# A minibinder at a tryptophan-bearing loop of a TIGR02444 family protein

A tryptophan sits in a loop of the target, a TIGR02444 family protein from an unclassified Mesorhizobium. The helices on either side add proline, leucine and valine side chains to the site, along with several acidic and polar groups.

Target sequence: MKETVQLTSQRVNNEKAPADLWAFMLSVYSRPGVAPACLRLQDDHGLDIPLMLAVLYGGVTGRVPSSEQIRTFDQNCRVWRETAVRPLRQVRRAMKSHNWLASQPRILLLRERVKAAELDAEKVEAEVLEQMLGEILPSSRLCDVEGLLDLTVSVLDLYDPERKEWLPSDLNAIAAAVLLTVK

Starting minibinder, 72 residues: MKTWNELFDEAIRELRRFLRENPGATESDVKALVEKFKKENGIDNREFAEHGLAFYRVELRRSRRFLDNEDQ

The two are predicted to dock like this:
Amino acid sequence: MKETVQLTSQRVNNEKAPADLWAFMLSVYSRPGVAPACLRLQDDHGLDIPLMLAVLYGGVTGRVPSSEQIRTFDQNCRVWRETAVRPLRQVRRAMKSHNWLASQPRILLLRERVKAAELDAEKVEAEVLEQMLGEILPSSRLCDVEGLLDLTVSVLDLYDPERKEWLPSDLNAIAAAVLLTVK
Amino acid sequence: MKTWNELFDEAIRELRRFLRENPGATESDVKALVEKFKKENGIDNREFAEHGLAFYRVELRRSRRFLDNEDQ
Repeated sequence: MKETVQLTSQRVNNEKAPADLWAFMLSVYSRPGVAPACLRLQDDHGLDIPLMLAVLYGGVTGRVPSSEQIRTFDQNCRVWRETAVRPLRQVRRAMKSHNWLASQPRILLLRERVKAAELDAEKVEAEVLEQMLGEILPSSRLCDVEGLLDLTVSVLDLYDPERKEWLPSDLNAIAAAVLLTVK
Repeated sequence: MKTWNELFDEAIRELRRFLRENPGATESDVKALVEKFKKENGIDNREFAEHGLAFYRVELRRSRRFLDNEDQ
């Protein structure tokens, strides 16, 4: 009741603010430079993009997760990610990995169904993450660019035991896109 | 000619080297490093300095957090 009124007021002041985590993730990912940055971080450093974006959403909606909470979020989503999200992604990519496969109209039609299933599987992960974010006590303190970078590094540190160097401009592009999405 | 992203990546690479060589570095040391890099590369962009300093602070905290964990 009172929470609904506060959220409505914030959304009115930010006409384009996303309605939920999934809408936020789609909006951020679509911004220039974000998809290539995410792919590099995923491919080179093992970053889970839905987890990173959920953590950043918490940062800009007043539900900033701790390092321990981020680890718990990852643990709770890992089985689903490994069971469905990653295998569907692998199948989707494989269907375009060879000229013969990519030239077959029936395979291309099937690939669109696999792509849709992969997207639905990512949406399931987002719904789990949003539920877990909702358990964090709300705060009026929202992350600025420094806070968003710190959260992104915290997520990366889950997956990068060798401490490989990332491209800082990739992290900057993501943080900037997040701030533009919620302004 | 170097792009904004290439200069930003280079600046942070220099920070990472500086922090490895100077584990007692302060925020004043980081600010001096940023100003030196901007002067040397003719950078007048306000966003570069703001985001660069934000990233420097994150790297400094990460380095200190990492050292603390190694003692355990």

The tryptophan is target Trp166. The binder's first helix lies along the target stretch from Glu165 to Asn172, while its third helix reaches both that stretch and the target helix running through Val145 to Asp157. Every structure and outcome described here is computed, and no affinity has been measured. Each candidate is made from the running best and compared with it.

## 1. Trp4 to Asn

Mutating binder Trp4 to Asn puts the candidate behind the starting design in the prediction. In the first helix, Trp4 rests against target Asn172, whereas asparagine finds no lasting partner. The broad indole ring probably supplies surface contact that a short amide cannot.

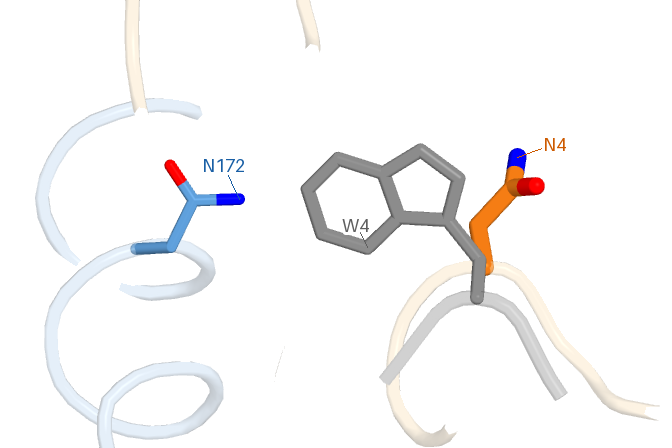
Binder Trp4 to Asn beside target Asn172, with the old side chain in gray, the new one in orange and the target residue in blue. These views use one predicted model apiece and draw its polar contacts as dashes; the text follows the consensus of the predictions, so the two can differ.

## 2. Arg46 to Glu

With binder Arg46 changed to Glu, the candidate comes out ahead in the prediction and becomes the running best. Neither side chain at this third-helix position keeps contact with the target, so direct contacts do not explain the gain. The charge reversal may act on the binder's own fold. Glu46 is carried forward.

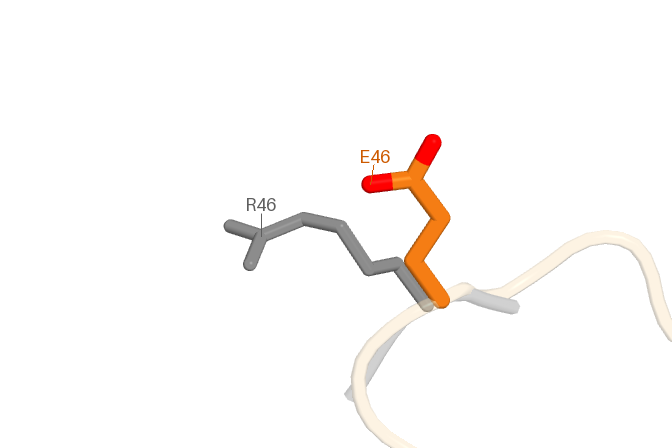
Binder Arg46 to Glu, with no target residue near enough to draw.

## 3. Asn5 to Leu and Arg61 to Asn

Binder Asn5 to Leu, together with Arg61 to Asn, gives a candidate far less likely to bind, by the model. In the running best, Asn5 touches target Ser169, and Arg61, on the third helix, forms salt bridges with target Glu146 and Asp150. The candidate cannot be placed reliably, so its new contacts are unknown. Asparagine lacks the charge and reach of arginine, and leucine removes a polar group beside the serine; either could contribute.

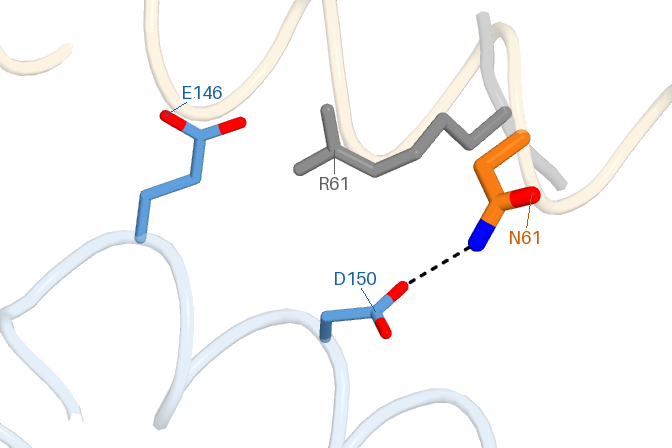
Binder Arg61 to Asn, with target Glu146 and Asp150.

## 4. Asn5 to Tyr and Val58 to Ala

The pairing of binder Asn5 to Tyr and Val58 to Ala falls far behind in the prediction. Val58 normally fits against target Leu149, Asp150 and Val153, and no dependable arrangement emerges for the candidate. Alanine might leave that largely nonpolar patch underfilled, while tyrosine might crowd target Ser169. The two effects cannot be separated.

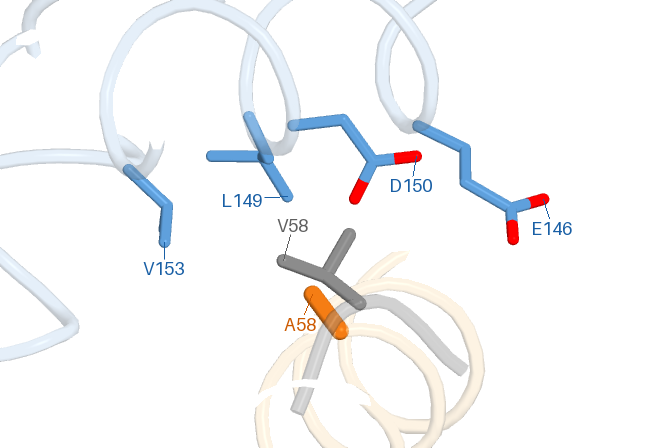
Binder Val58 to Ala, with target Glu146, Leu149, Asp150 and Val153.

## 5. Arg16 to His and Arg61 to His

Changing binder Arg16 to His and Arg61 to His makes binding much less likely, by the model. Position 16, on the first helix, trades its salt bridge with target Glu165 for contact with Trp166. Position 61 loses its bridges to target Glu146 and Asp150 and has no steady replacement.

Binder Val58 gains contact with target Glu146, and binder Arg62 gains a hydrogen bond to the backbone of target Pro161, but these do not compensate. Histidine is shorter than arginine and mostly neutral, which plausibly makes it a poor partner for these acids.

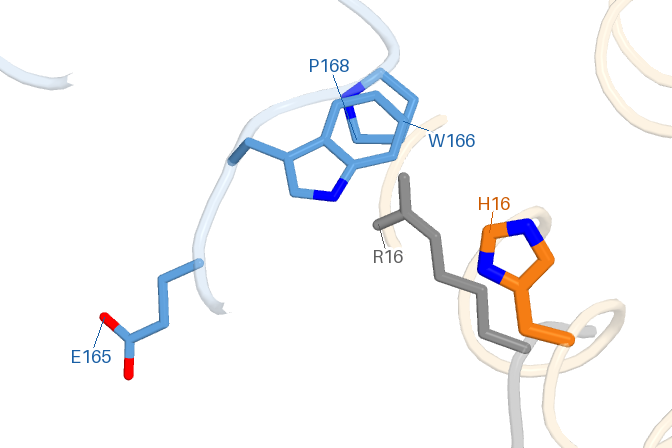
Binder Arg16 to His, with target Glu165, Trp166 and Pro168.

## 6. Leu15 to Ile and Phe66 to Glu

Binder Leu15 to Ile and Phe66 to Glu together move the candidate ahead in the prediction. Position 15 has no stable target contact in either form. Near the end of the third helix, Phe66 lies against target Arg163, which Glu66 only grazes. Binder Arg61 also loses its bridge to target Asp150, suggesting that this particular pairing is dispensable.

A carboxylate may suit the surroundings of an arginine better than a phenyl ring does, but no new salt bridge appears, and neither mutation is tested alone. Both join Glu46 in the running best.

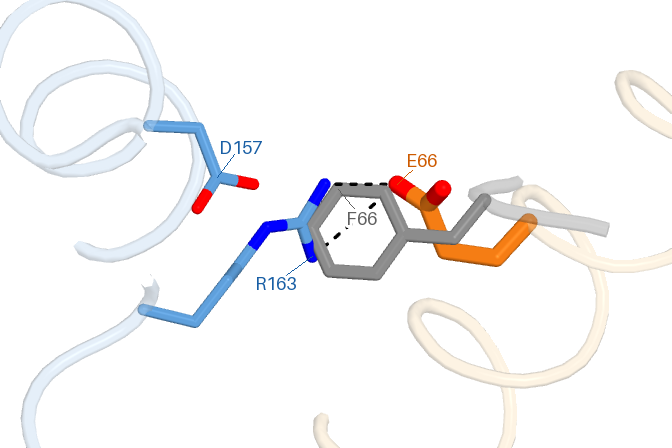
Binder Phe66 to Glu, with target Asp157 and Arg163.

## 7. Arg16 to Lys and Glu59 to Leu

A candidate carrying binder Arg16 to Lys and Glu59 to Leu comes out far behind in the prediction. The salt bridge from position 16 to target Glu165 disappears, as does the faint contact between third-helix position 59 and target Trp166, and the binder shifts on the target. Lysine keeps the positive charge, so arginine's reach and forked hydrogen-bonding group may matter, although Leu59 could equally be responsible.

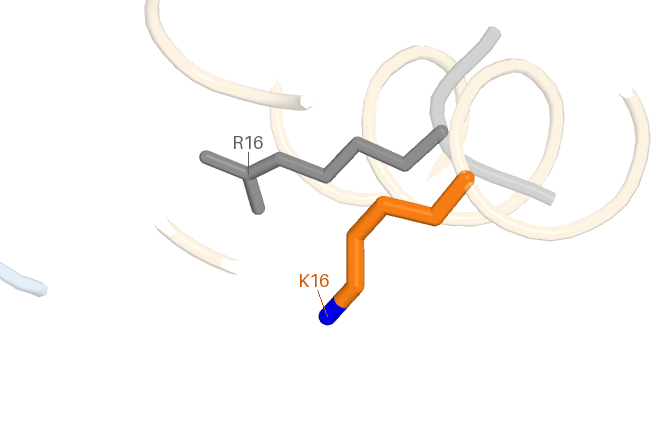
Binder Arg16 to Lys, with the old binder superimposed on the new pose and no target residue near enough to draw.

## 8. Phe8 to Gln and Phe55 to Leu

Mutating binder Phe8 to Gln and Phe55 to Leu leaves the candidate far less likely to bind, by the model. From the first helix, Phe8 covers target Pro168, Ser169 and Asn172. From the third, Phe55 nestles among target Leu149, Trp166, Pro168 and Leu171. Both rings thus meet the same proline, a residue that pairs well with aromatic faces. The candidate has no trustworthy placement, plausibly because a polar amide and a smaller aliphatic group cannot rebuild this hydrophobic center.

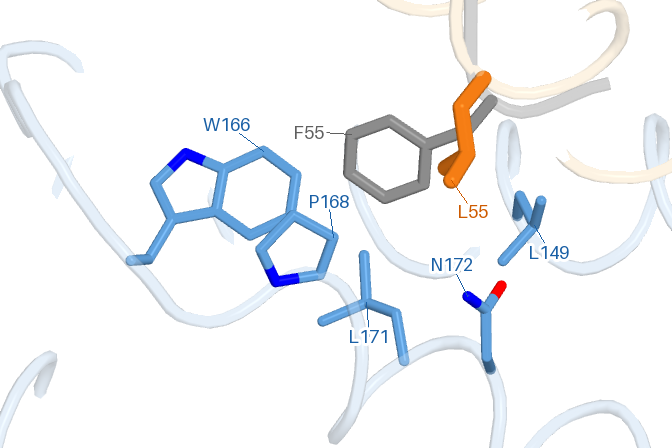
Binder Phe55 to Leu, with target Leu149, Trp166, Pro168, Leu171 and Asn172.

## 9. Glu50 to Phe and Phe55 to Val

With binder Glu50 to Phe and Phe55 to Val, the prediction puts the candidate far behind. Glu50, on the third helix, only brushes target Val145, and the new contacts are unknown because the complex is too uncertain. Valine is probably too short to span the patch from target Leu149 to Trp166, though the added ring at position 50 may carry its own cost.

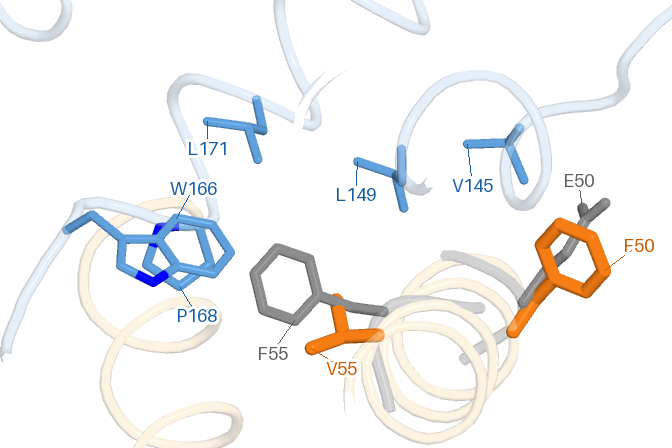
Binder Phe55 to Val and Glu50 to Phe, with target Val145, Leu149, Trp166, Pro168 and Leu171.

## 10. Phe55 to Met and Arg65 to Ala

Binder Phe55 to Met, combined with Arg65 to Ala, makes binding far less likely, by the model. Methionine still reaches target Leu149, Trp166 and Pro168, but it misses Leu171, and the binder changes position. Ala65 gives up a marginal contact with target Asp150. A flexible chain seems to fill the hydrophobic patch less well than a rigid ring, although the second mutation keeps this an inference.

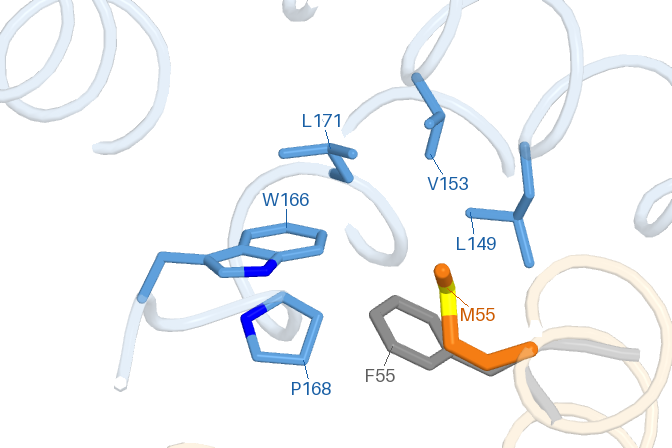
Binder Phe55 to Met, with target Leu149, Val153, Trp166, Pro168 and Leu171.

## 11. Ala54 to Trp and Phe55 to Leu

The adjacent binder mutations Ala54 to Trp and Phe55 to Leu come out behind in the prediction by a wide margin. Ala54 sits against target Glu146, where an indole may not fit, and leucine again removes the ring facing target Trp166. The model settles on no clear arrangement. Every replacement of Phe55 so far accompanies a large setback, though always alongside another mutation.

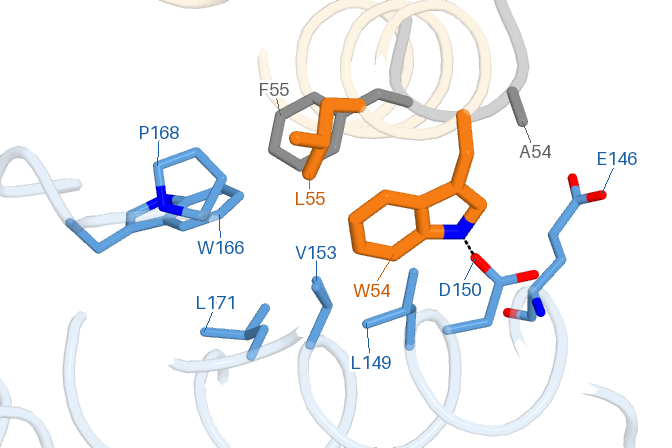
Binder Ala54 to Trp and Phe55 to Leu, with target residues including Glu146, Leu149, Trp166 and Pro168.

## 12. Arg61 to Ile

On its own, binder Arg61 to Ile leaves the candidate much less likely to bind, by the model. The salt bridge to target Glu146 is lost, and isoleucine holds no contact in its place. The binder moves, and Asp9 on its first helix no longer fits against target Ser169. This single mutation shows that position 61 matters, probably because its long, charged side chain helps set the alignment of the whole binder.

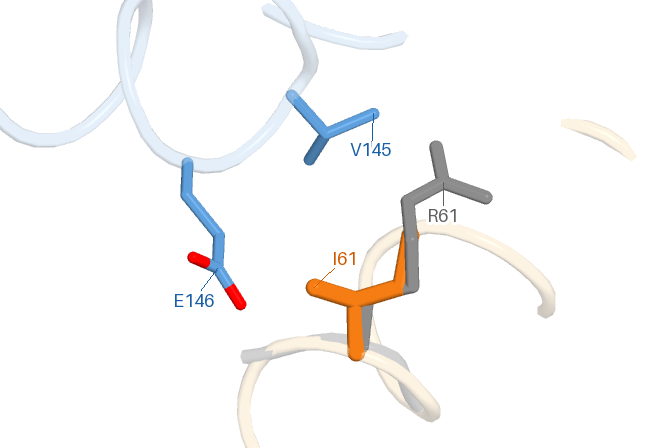
Binder Arg61 to Ile near target Val145 and Glu146, with the old binder superimposed on the new pose.

## 13. Ile12 to Ala and Arg61 to Gln

Changing binder Ile12 to Ala and Arg61 to Gln sends the candidate far behind in the prediction. Ile12, on the first helix, ordinarily helps cover target Pro168, while Arg61 pairs with target Glu146. No reliable complex shows what replaces these contacts. Glutamine can donate hydrogen bonds but cannot form a salt bridge, consistent with a need for charge there, and alanine may add to the loss by uncovering the proline.

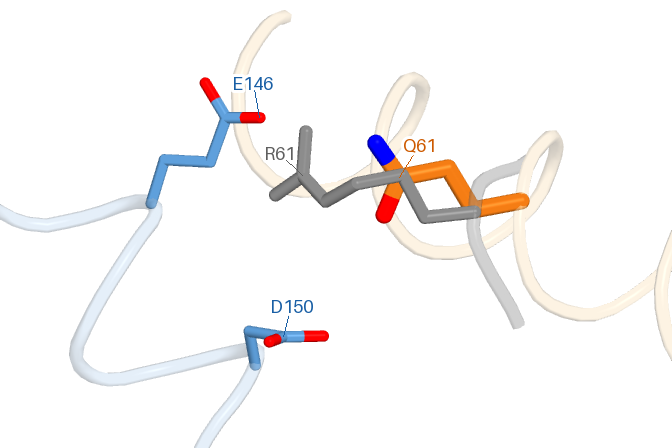
Binder Arg61 to Gln, with target Glu146 and Asp150.

## 14. Ile12 to Arg and His51 to Gln

Binder Ile12 to Arg and His51 to Gln yield a candidate far less likely to bind, by the model. His51, on the third helix, touches target Val145 and Asn172 and forms a hydrogen bond with the latter. The candidate's placement is uncertain. A charged arginine seems ill suited to the nonpolar ring of target Pro168, but the loss of histidine may also count.

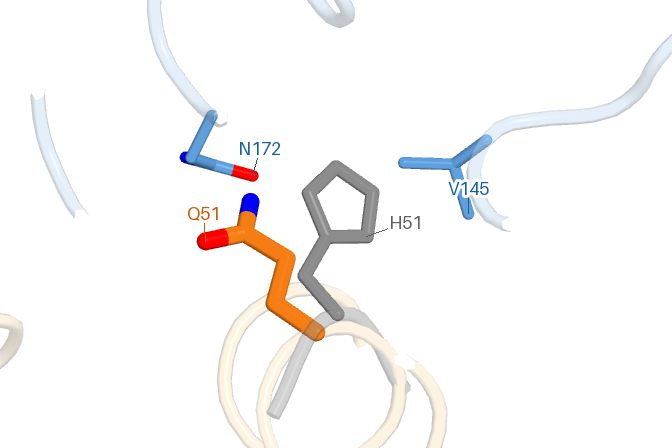
Binder His51 to Gln near target Val145 and Asn172, with the candidate superimposed on the earlier design's pose.

## 15. His51 to Leu

Mutating binder His51 to Leu leaves the candidate about level in the prediction, and the running best keeps histidine. Leucine still touches target Asn172 but loses the hydrogen bond and the contact with Val145. Binder Trp4 and Phe8 also lose contact with target Asn172, while binder Asp9 gains contact with target Pro168 and binder Arg61 regains its bridge to target Asp150. The hydrogen bond appears dispensable, perhaps because these adjustments offset one another.

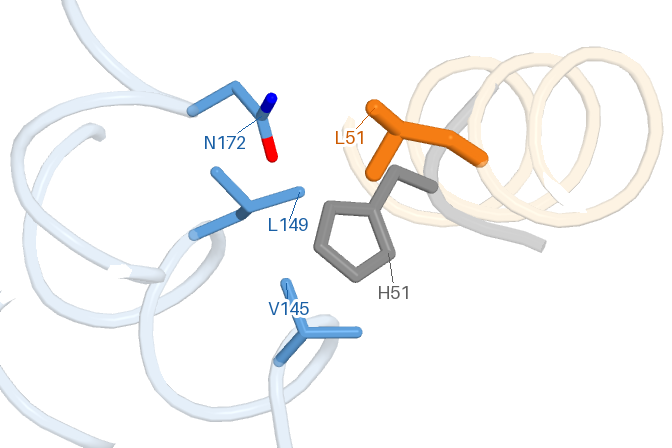
Binder His51 to Leu, with target Val145, Leu149 and Asn172.

## 16. Glu50 to Lys and Arg62 to Asp

The binder charge reversals Glu50 to Lys and Arg62 to Asp put the candidate far behind in the prediction. Lys50 makes fuller contact with target Val145. Arg62, on the third helix, lies against target Val153 and bridges to Asp157, despite the nearby positive charge of target Arg163. Asp62 loses both interactions and sets a negative charge near Asp157, and binder Asp9 loses contact with target Leu167. Turning attraction into repulsion is the likeliest cause, though it is not isolated.

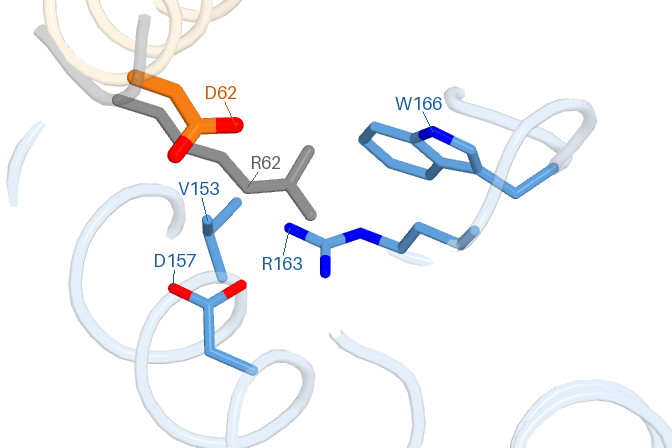
Binder Arg62 to Asp, with target Val153, Asp157, Arg163 and Trp166.

## 17. Asn5 to His

With binder Asn5 changed to His, the candidate is less likely to bind, by the model. Both side chains touch target Ser169, and binder Arg62 even gains packing against target Asp157, so the contacts do not explain the decline. A preference for a compact polar residue would fit this result and the earlier leucine and tyrosine candidates.

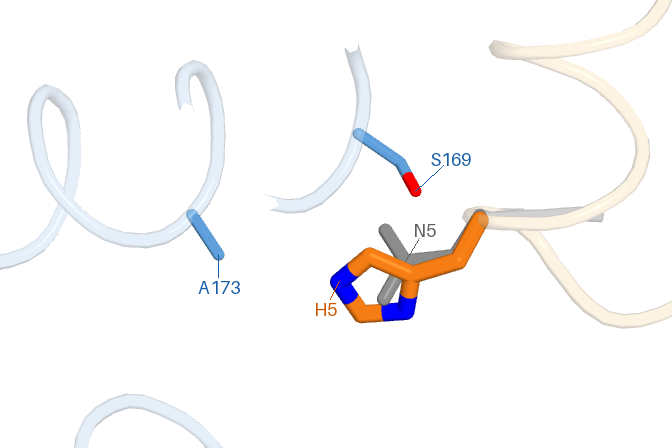
Binder Asn5 to His, with target Ser169 and Ala173.

## The final design and what the target favors

The overall best is candidate 6, which carries Arg46 to Glu, Leu15 to Ile and Phe66 to Glu. It comes out far ahead of the start in the prediction, with a confidently modelled interface.

Final sequence: MKTWNELFDEAIREIRRFLRENPGATESDVKALVEKFKKENGIDNEEFAEHGLAFYRVELRRSRRELDNEDQ

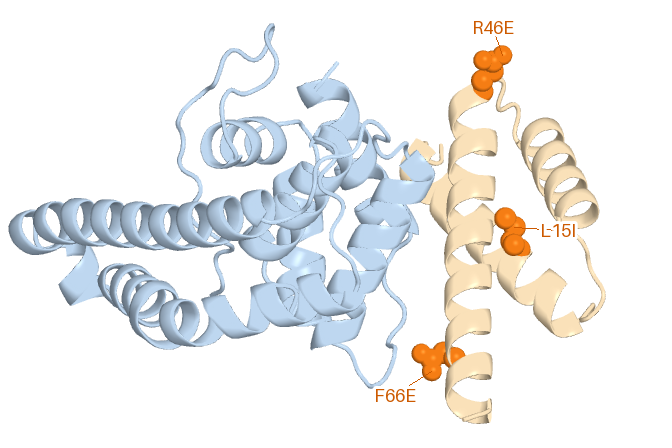
The whole final complex, with the target in pale blue, the binder in pale orange and binder Ile15, Glu46 and Glu66 as orange spheres.

None of the retained mutations makes a firm target contact, so the predictions favor preserving the central interface and varying its surroundings. At the center, they favor an aromatic ring at binder position 55, facing target Leu149, Trp166, Pro168 and Leu171. Nonpolar Phe8, Ile12 and Val58 and a small Ala54 support it on the binder, although the evidence for all these positions comes from paired mutations.

Around that center, the predictions favor long, positive side chains opposite the target's acids: binder Arg61 with target Glu146 most clearly, then Arg62 with Asp157 and Arg16 with Glu165. They also prefer the binder's broad Trp4 beside target Asn172 and its compact Asn5 beside target Ser169, while position 51 accepts histidine or leucine. Binder Asp9, hydrogen bonded to target Ser169, and binder Arg57, bridged to target Glu146, remain untested. By the model, the changes to avoid are shrinking the hydrophobic center or making it polar, replacing the salt-bridging arginines, and placing an acid opposite target Asp157.